Student: The target is lipoxygenase homology domain-containing protein 1-like isoform X1 from Physella acuta, possibly a single domain of it: MSYVTVFGLLCLAVSIQTELTTKTPYIITVKTGTKFAAGTDATVFMKLNGLKGTTSKVVIEDKNATYFEMNCADHFIIMDDDVGQITSIEIGHDNSGIGPGWFLDNVEVAQVIGVYDNITEVPSLIKTRFDLQEWIPKDEKSKKLVKIITATSTETKPI

The starting design is an 85-residue minibinder: QNSLLLNLIVEAFKELLALAQKLQEEDEDEEEFEEEKEEELEGFMDLLREKFIDEDESEEEKKKKEERIKRIVENIGEYIRDIRQ

The predicted pose of the binder on its target:
Amino acid sequence: MSYVTVFGLLCLAVSIQTELTTKTPYIITVKTGTKFAAGTDATVFMKLNGLKGTTSKVVIEDKNATYFEMNCADHFIIMDDDVGQITSIEIGHDNSGIGPGWFLDNVEVAQVIGVYDNITEVPSLIKTRFDLQEWIPKDEKSKKLVKIITATSTETKPI
Amino acid sequence: QNSLLLNLIVEAFKELLALAQKLQEEDEDEEEFEEEKEEELEGFMDLLREKFIDEDESEEEKKKKEERIKRIVENIGEYIRDIRQ
């Protein structure tokens, strides 16, 4: 049987049987639009829905007001289970901060496939585009702080 | 599944996306970004050569791997350029 050993200044003991992770990278680019007060300081969250499943909830806190500013693109890399080709996303915010909401222009997600350690092939990117160009509002009367966006286009290119 | 090549590609993306974000936030010179980007890509190419090209392989296999490594690095650079708009 296996066990986890923490090595410090004193001594080392035993290994643990571990399972190899099946996580894969997702490169996410979020573009906030150019409308007046388009940005948000709210916490943003997202899920990626694919043919094989859905990612865990991605949560992006904007504690230093560095993300989701008007006319800016923000880039994130997450590691999660492979959901296959992404068909839709869920994206929204927690209704915190000041302002009318968040004007989201688009999201783009890139997935890396075809990676072989003996470099027998060049890997590919699957890029999936999600256009919105709408407010995700902050209005207390609105019960839809989350938008579900169907893929606008998908293309596969060598990485 | 923890492919070594995949892990190295992810690290390259992390470095390059951090550079792209820095330019946007700090109003940095686009020429400075391009220089830093090319330095990162050259270092990444050298790393891939070191890790994946075995001196004991045939010259034909070394050439094929070199060509594929160049393509990987070029394509990452094109992706980074495309997302910056």

Where do they meet?

Tutor: The binder's first and third helices lie against target strands bearing P25, I27, H75, I77, V112 and L125. The site also takes in the target's loop from V115 to P123 and its terminal I159. The structures and outcomes here are all model-based predictions, untested by experiment.

Student: What does R68A do to the starting design?

Tutor: Predicted binding is about the same, so the starting design remains the incumbent, our best so far. In the binder's third helix, R68 hydrogen-bonds to the backbone of target I119 and T120 and rests against V122. Alanine touches only T120, but new contacts, including binder K65 and I72 against target I119, may compensate.

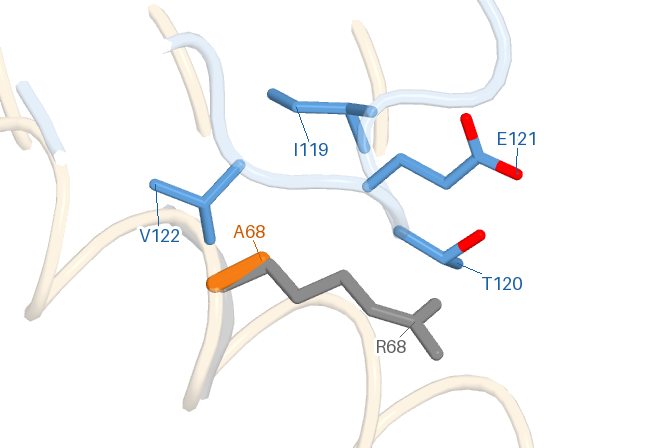
R68A, with the old side chain gray, the new one orange, and target I119, T120, E121 and V122 blue. Here and below, any dashes link polar atoms that lie close in one sampled model; a bond that most other predictions lack is treated as absent in the text.

Student: What about Q21N with F52R?

Tutor: That variant is predicted to bind far more weakly. Q21, in the first helix, hydrogen-bonds to target D74, while F52, in the second, lies against target D117 and I119. With both replaced, the binder cannot be placed reliably, and this pair alone cannot tell us which substitution is responsible.

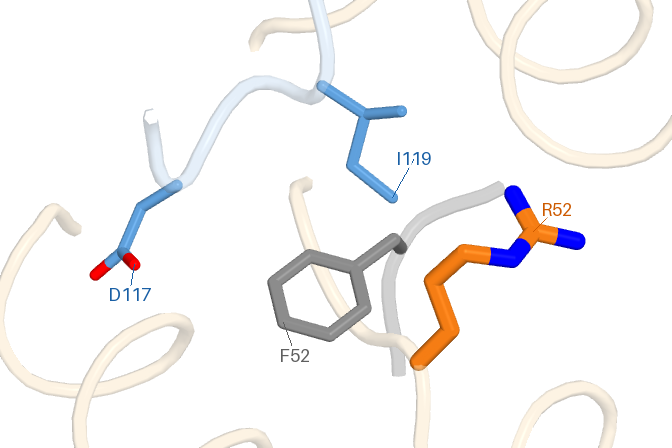
F52R near target D117 and I119, with the variant overlaid on the earlier pose.

Student: And L4F with R71Y?

Tutor: Much weaker binding is predicted. In the first helix, L4 makes a backbone hydrogen bond to target D117, whereas F4 leans on I119. In the third, position 71 trades target V122 for I159. The binder moves, and its S3 and L5 also lose their bonds to D117. Disturbing that cluster may be the cost, though neither substitution can be singled out.

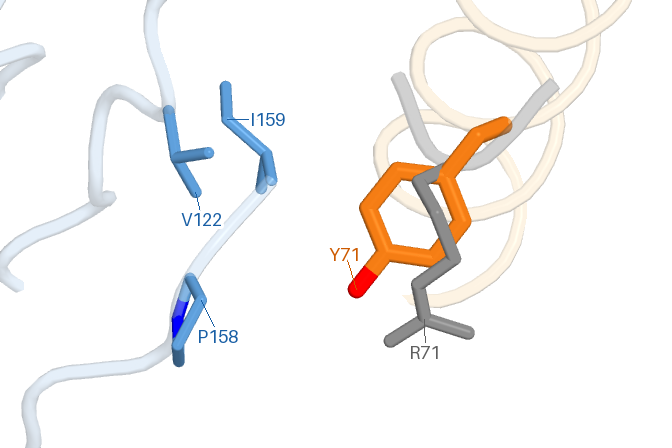
R71Y beside target V122, P158 and I159.

Student: How does I69T fare?

Tutor: It is predicted to bind far more weakly. The third helix's I69 nestles against target I119, while threonine finds no stable partner. The binder shifts, losing the hydrogen bonds from its residues 3 to 5 to target D117. A smaller, more polar side chain probably supports this hydrophobic part of the loop poorly.

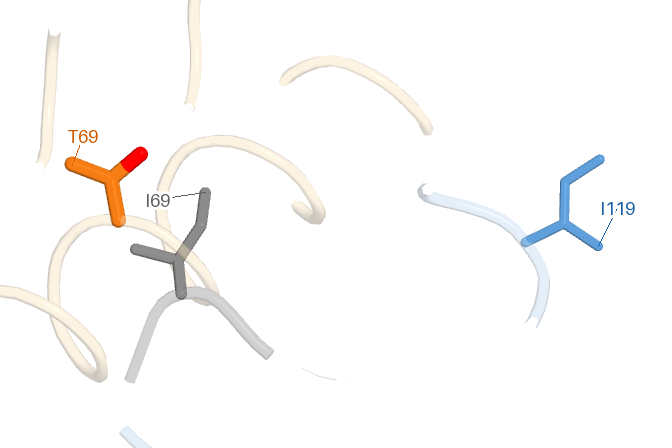
I69T beside target I119.

Student: What happens with N2T and F13W?

Tutor: The prediction is much weaker binding. Near the binder's amino terminus, N2 grazes target T21, and T2 hydrogen-bonds to its backbone. In the first helix, F13 contacts target I27 and I159, and tryptophan adds V112 and L125. Yet the binder is displaced, and its Q24 leaves target C72 and A73. The larger ring may be wedging it away, although its effect is not isolated.

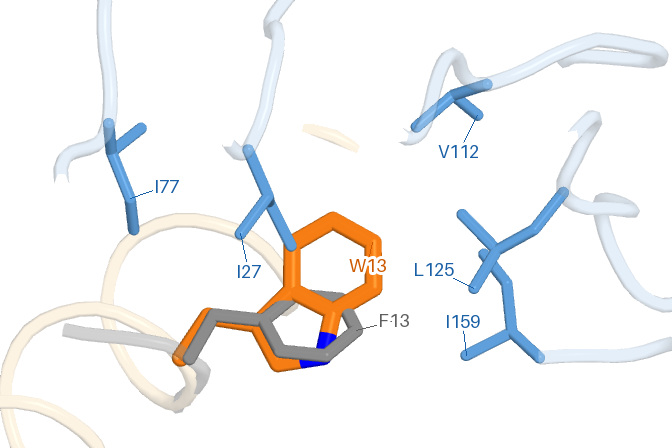
F13W among target I27, I77, V112, L125 and I159.

Student: And K64E with D82E?

Tutor: This variant is predicted to bind more tightly and becomes the incumbent, carrying both substitutions forward. Both lie in the third helix, where neither original residue has a lasting target contact. E64 still has none, but E82 forms salt bridges with target K127 and K157. Glutamate's extra methylene plausibly brings the charge within reach of these lysines, though K64E may contribute too.

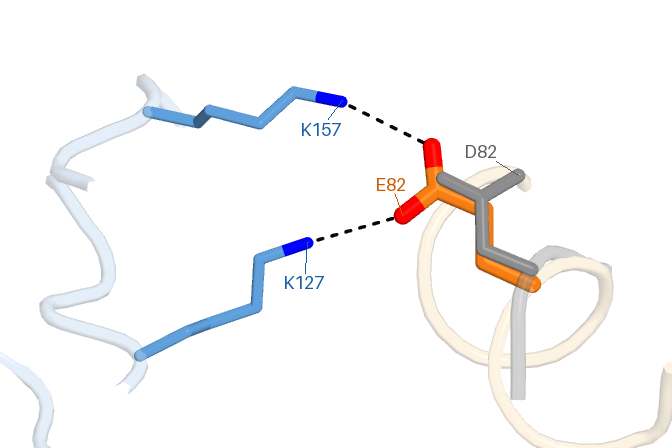
D82E beside target K127 and K157.

Student: What do L6M and L17V do on that background?

Tutor: The variant is predicted to bind more weakly. In the first helix, L6 touches target P25, V112 and V115, but methionine retains only V112. Position 17 goes from target H75 and I77 to I27, H75 and F76. The binder repositions and loses hydrogen bonds to target D117, suggesting that hydrophobic side chains also need a matching shape.

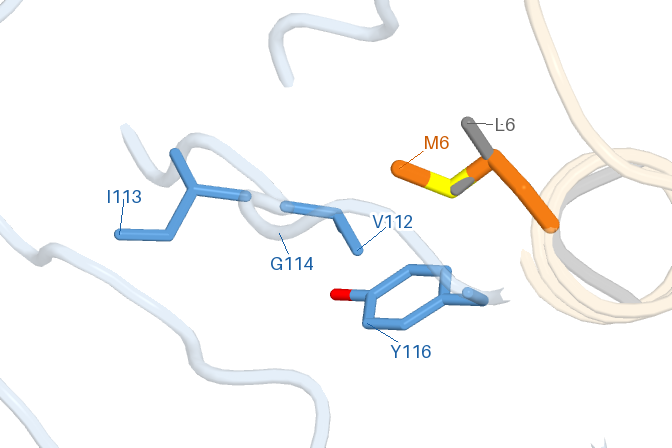
L6M near target V112, I113, G114 and Y116, with the old binder overlaid on the new pose.

Student: How about N2L?

Tutor: Predicted binding weakens. In this incumbent, N2 hydrogen-bonds to the backbone of target K23. Leucine's side chain cannot do that and meets target M79 instead, apparently an unfavorable exchange.

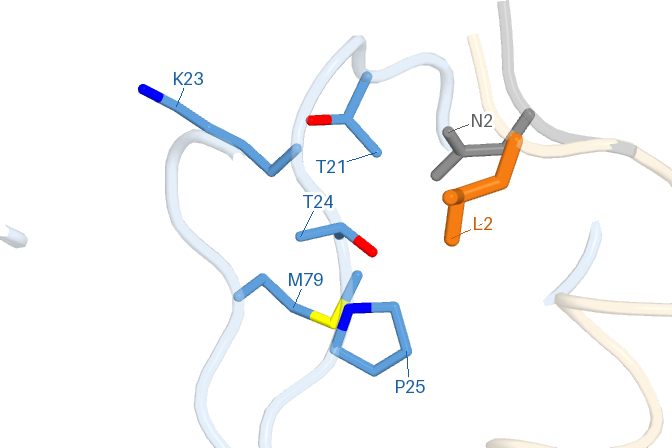
N2L near target K23 and M79, with the old binder overlaid on the new pose.

Student: What does Q21N do alone?

Tutor: It is predicted to bind more tightly, and joins K64E and D82E in the new incumbent. By this stage Q21 only brushes target T66. The shorter asparagine sits against target H75 and hydrogen-bonds to its backbone, so its amide seems better placed. Binder L17 also gains target I27, and binder Q24 regains C72. This casts suspicion on F52R in the earlier pair, although the background differs.

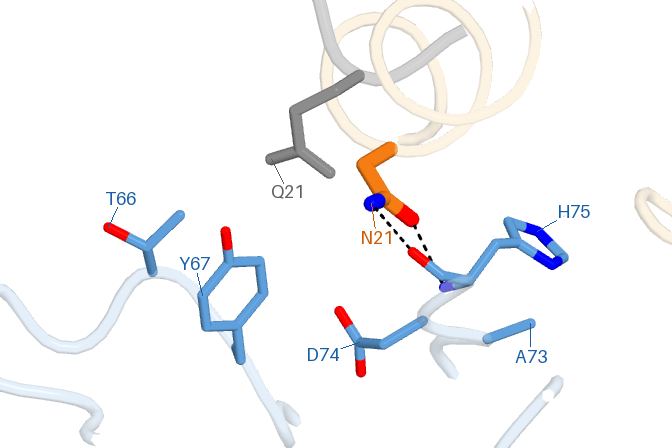
Q21N beside target T66, D74 and H75.

Student: And I72R?

Tutor: That variant is predicted to bind far more weakly. I72, in the third helix, rests on target P123, and with arginine no dependable bound arrangement emerges. A long, charged side chain is probably hard to accommodate against the nonpolar proline ring.

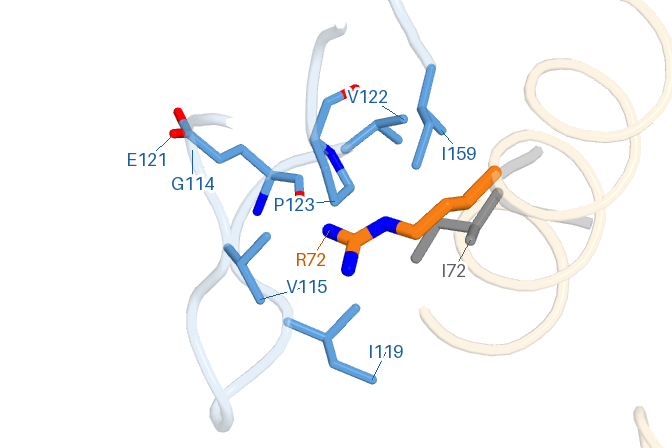
I72R near target V115, I119 and P123, with the variant overlaid on the earlier pose.

Student: What if D46N accompanies I72R?

Tutor: Again, far weaker binding is predicted. D46, in the second helix, has no persistent target contact, and the variant's placement is uncertain. Removing that negative charge does not appear to offset losing the isoleucine against target P123.

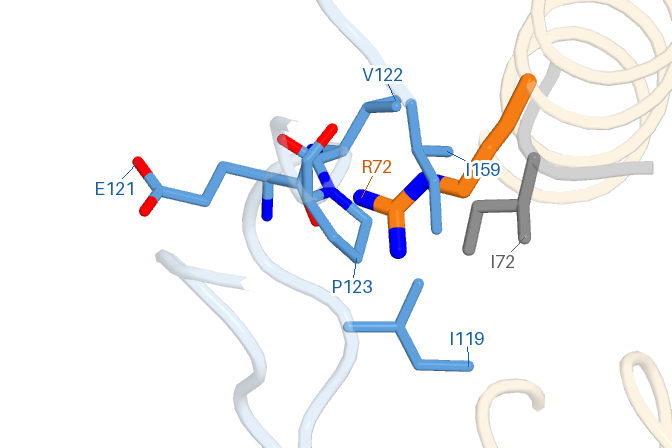
I72R near target I119, V122 and P123, with the D46N-containing variant overlaid on the earlier pose.

Student: And N2L together with I72R?

Tutor: This too is predicted to bind much more weakly. N2 has no regular partner in the current incumbent, whereas I72 has target P123. The variant gives no trustworthy arrangement from which to read new contacts, just as with I72R alone.

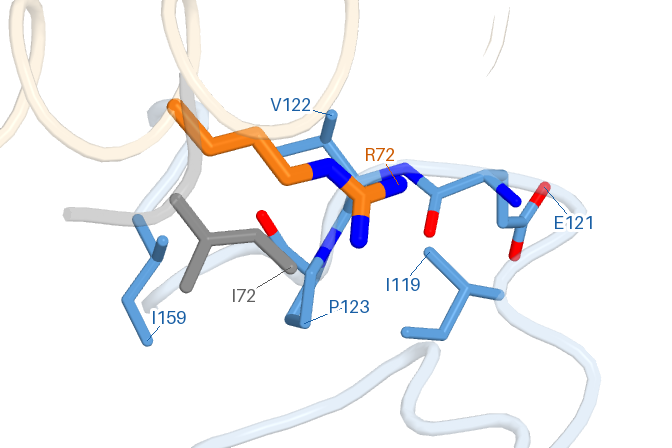
I72R near target E121, P123 and I159, with the N2L-containing variant overlaid on the earlier pose.

Student: What about L6M with R71D?

Tutor: Predicted binding is essentially unchanged, so the incumbent stays. M6 preserves leucine's contacts with target P25, V112 and V115. Position 71 gives up target V122 and merely skims I159, while binder R68 loses its hydrogen bond to target T120. Those arginine contacts seem dispensable here.

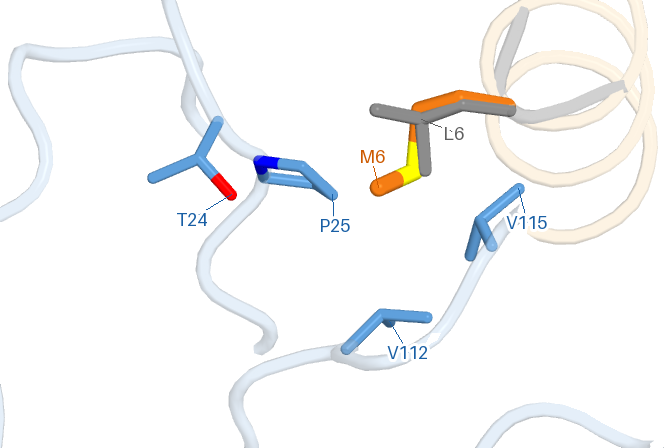
L6M among target T24, P25, V112 and V115.

Student: How does L17R fare?

Tutor: It is predicted to bind far more weakly. L17 lies against target I27, H75 and I77, and the arginine variant cannot be positioned with confidence. Burying a charge between those isoleucines is likely costly.

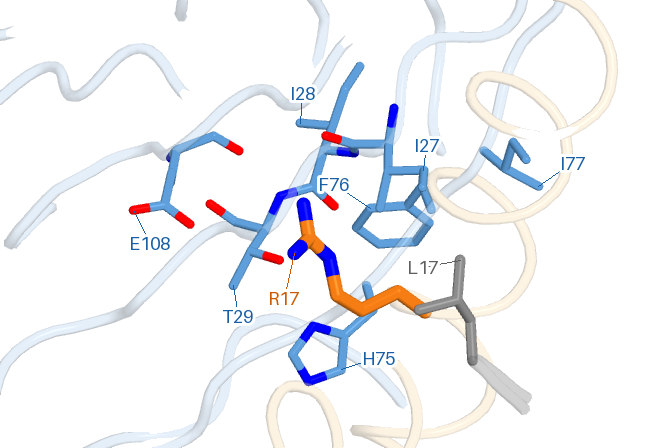
L17R near target I27, H75 and I77, with the variant overlaid on the earlier pose.

Student: And S3R?

Tutor: It is predicted to bind about as tightly, and is not kept. In the binder's opening loop, S3 hydrogen-bonds to target D117, while arginine reaches the backbone of target K23 instead. The new bond may make up for the old.

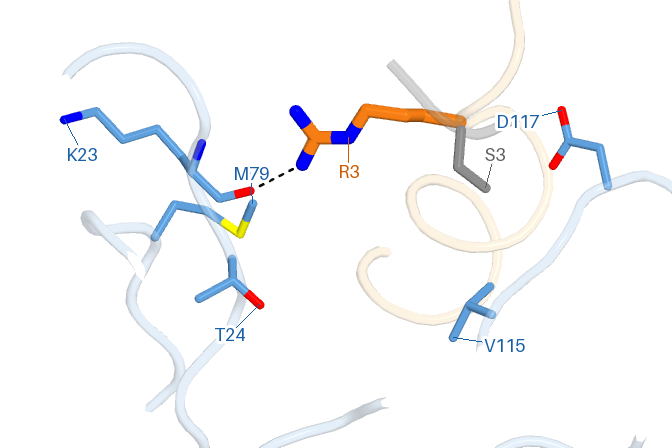
S3R near target K23, V115 and D117.

Student: What does L6M do by itself?

Tutor: Predicted binding holds level, and the incumbent stands. Methionine, flexible and similar in size to leucine, covers the same target P25, V112 and V115. That makes L17V the likelier cause of their earlier joint result, though that variant lacks Q21N.

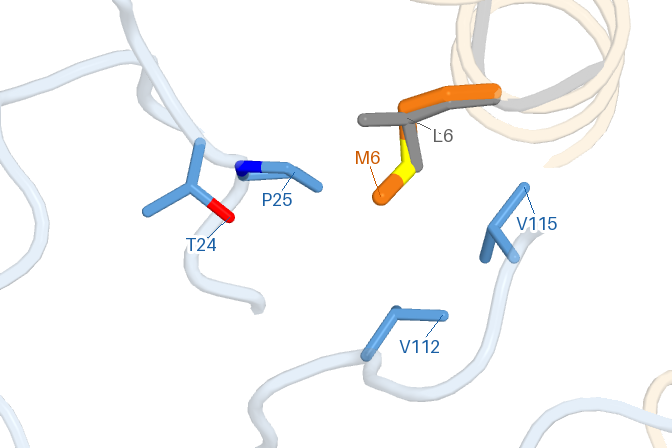
L6M beside target P25, V112 and V115.

Student: What happens with Q24F?

Tutor: The variant is predicted to bind much more weakly. Q24, in the loop after the first helix, touches target C72 and hydrogen-bonds to the backbone of A73. Phenylalanine cannot make that bond and settles against target H75. The binder shifts, and even its distant S3 and L5 lose their bonds to target D117, so glutamine may help hold the whole helix in register.

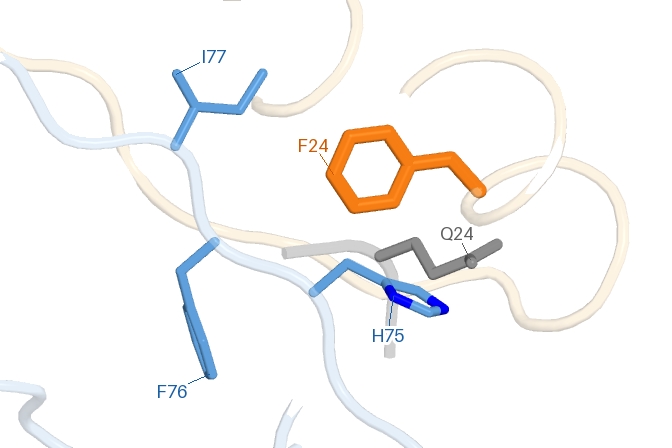
Q24F near target H75, F76 and I77, with the old binder overlaid on the new pose.

Student: And F52K with I72R?

Tutor: Far weaker binding is predicted. Positive charges replace both F52, against target D117 and I119, and I72, against P123, leaving no credible bound position. Since I72R does that alone, the separate effect of F52K is unknown.

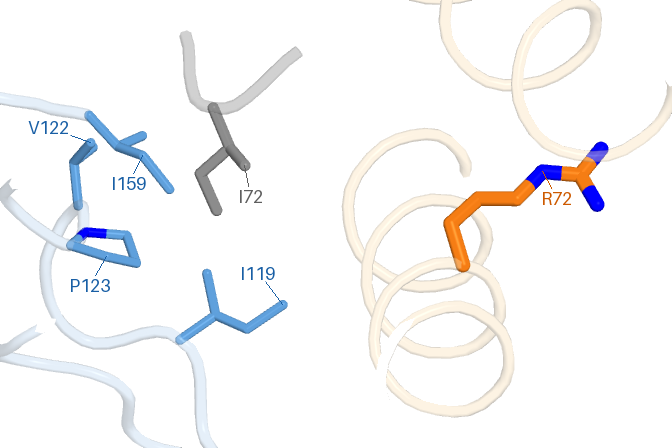
I72R near target I119, P123 and I159, with the F52K-containing variant overlaid on the earlier pose.

Student: Which design comes out best overall?

Tutor: The one carrying Q21N, K64E and D82E, which is predicted to bind more tightly than the start and has a confidently modelled interface: QNSLLLNLIVEAFKELLALANKLQEEDEDEEEFEEEKEEELEGFMDLLREKFIDEDESEEEKKEKEERIKRIVENIGEYIREIRQ

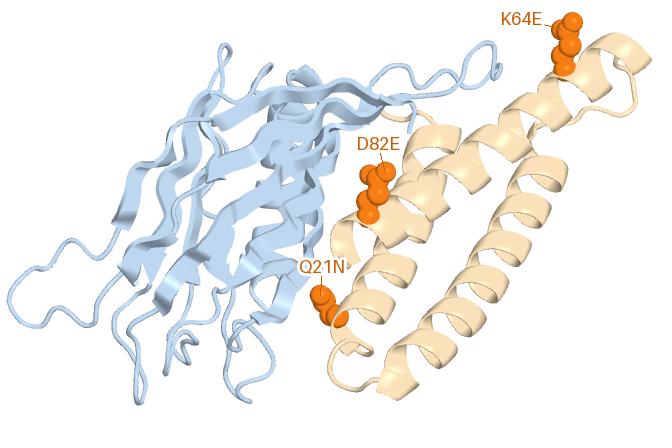
The final complex, with the target pale blue, the binder pale orange, and the Q21N, K64E and D82E side chains as orange spheres.

Student: So what does this target want from a binder?

Tutor: The predictions favor a fitted hydrophobic center with polar anchors around it. Binder L6, V10, F13, L17 and Y79 cover the target's strands, while F52, I69 and I72 hold its loop at I119 and P123. At the edges, they favor binder N21 and Q24 for hydrogen bonds to the backbone of target H75 and A73, and probably E82 for target K127 and K157. Binder residues 4 and 5 should keep their backbone near target D117.

Binder positions 3, 68 and 71 show some tolerance, and position 6 accepts leucine or methionine. The predictions argue against arginine at 17 or 72, threonine at 69, phenylalanine at 24 and leucine at 2. Tryptophan at 13, valine at 17, a positive charge at 52 and aromatic rings at 4 and 71 also look unfavorable, though that evidence comes only from paired substitutions.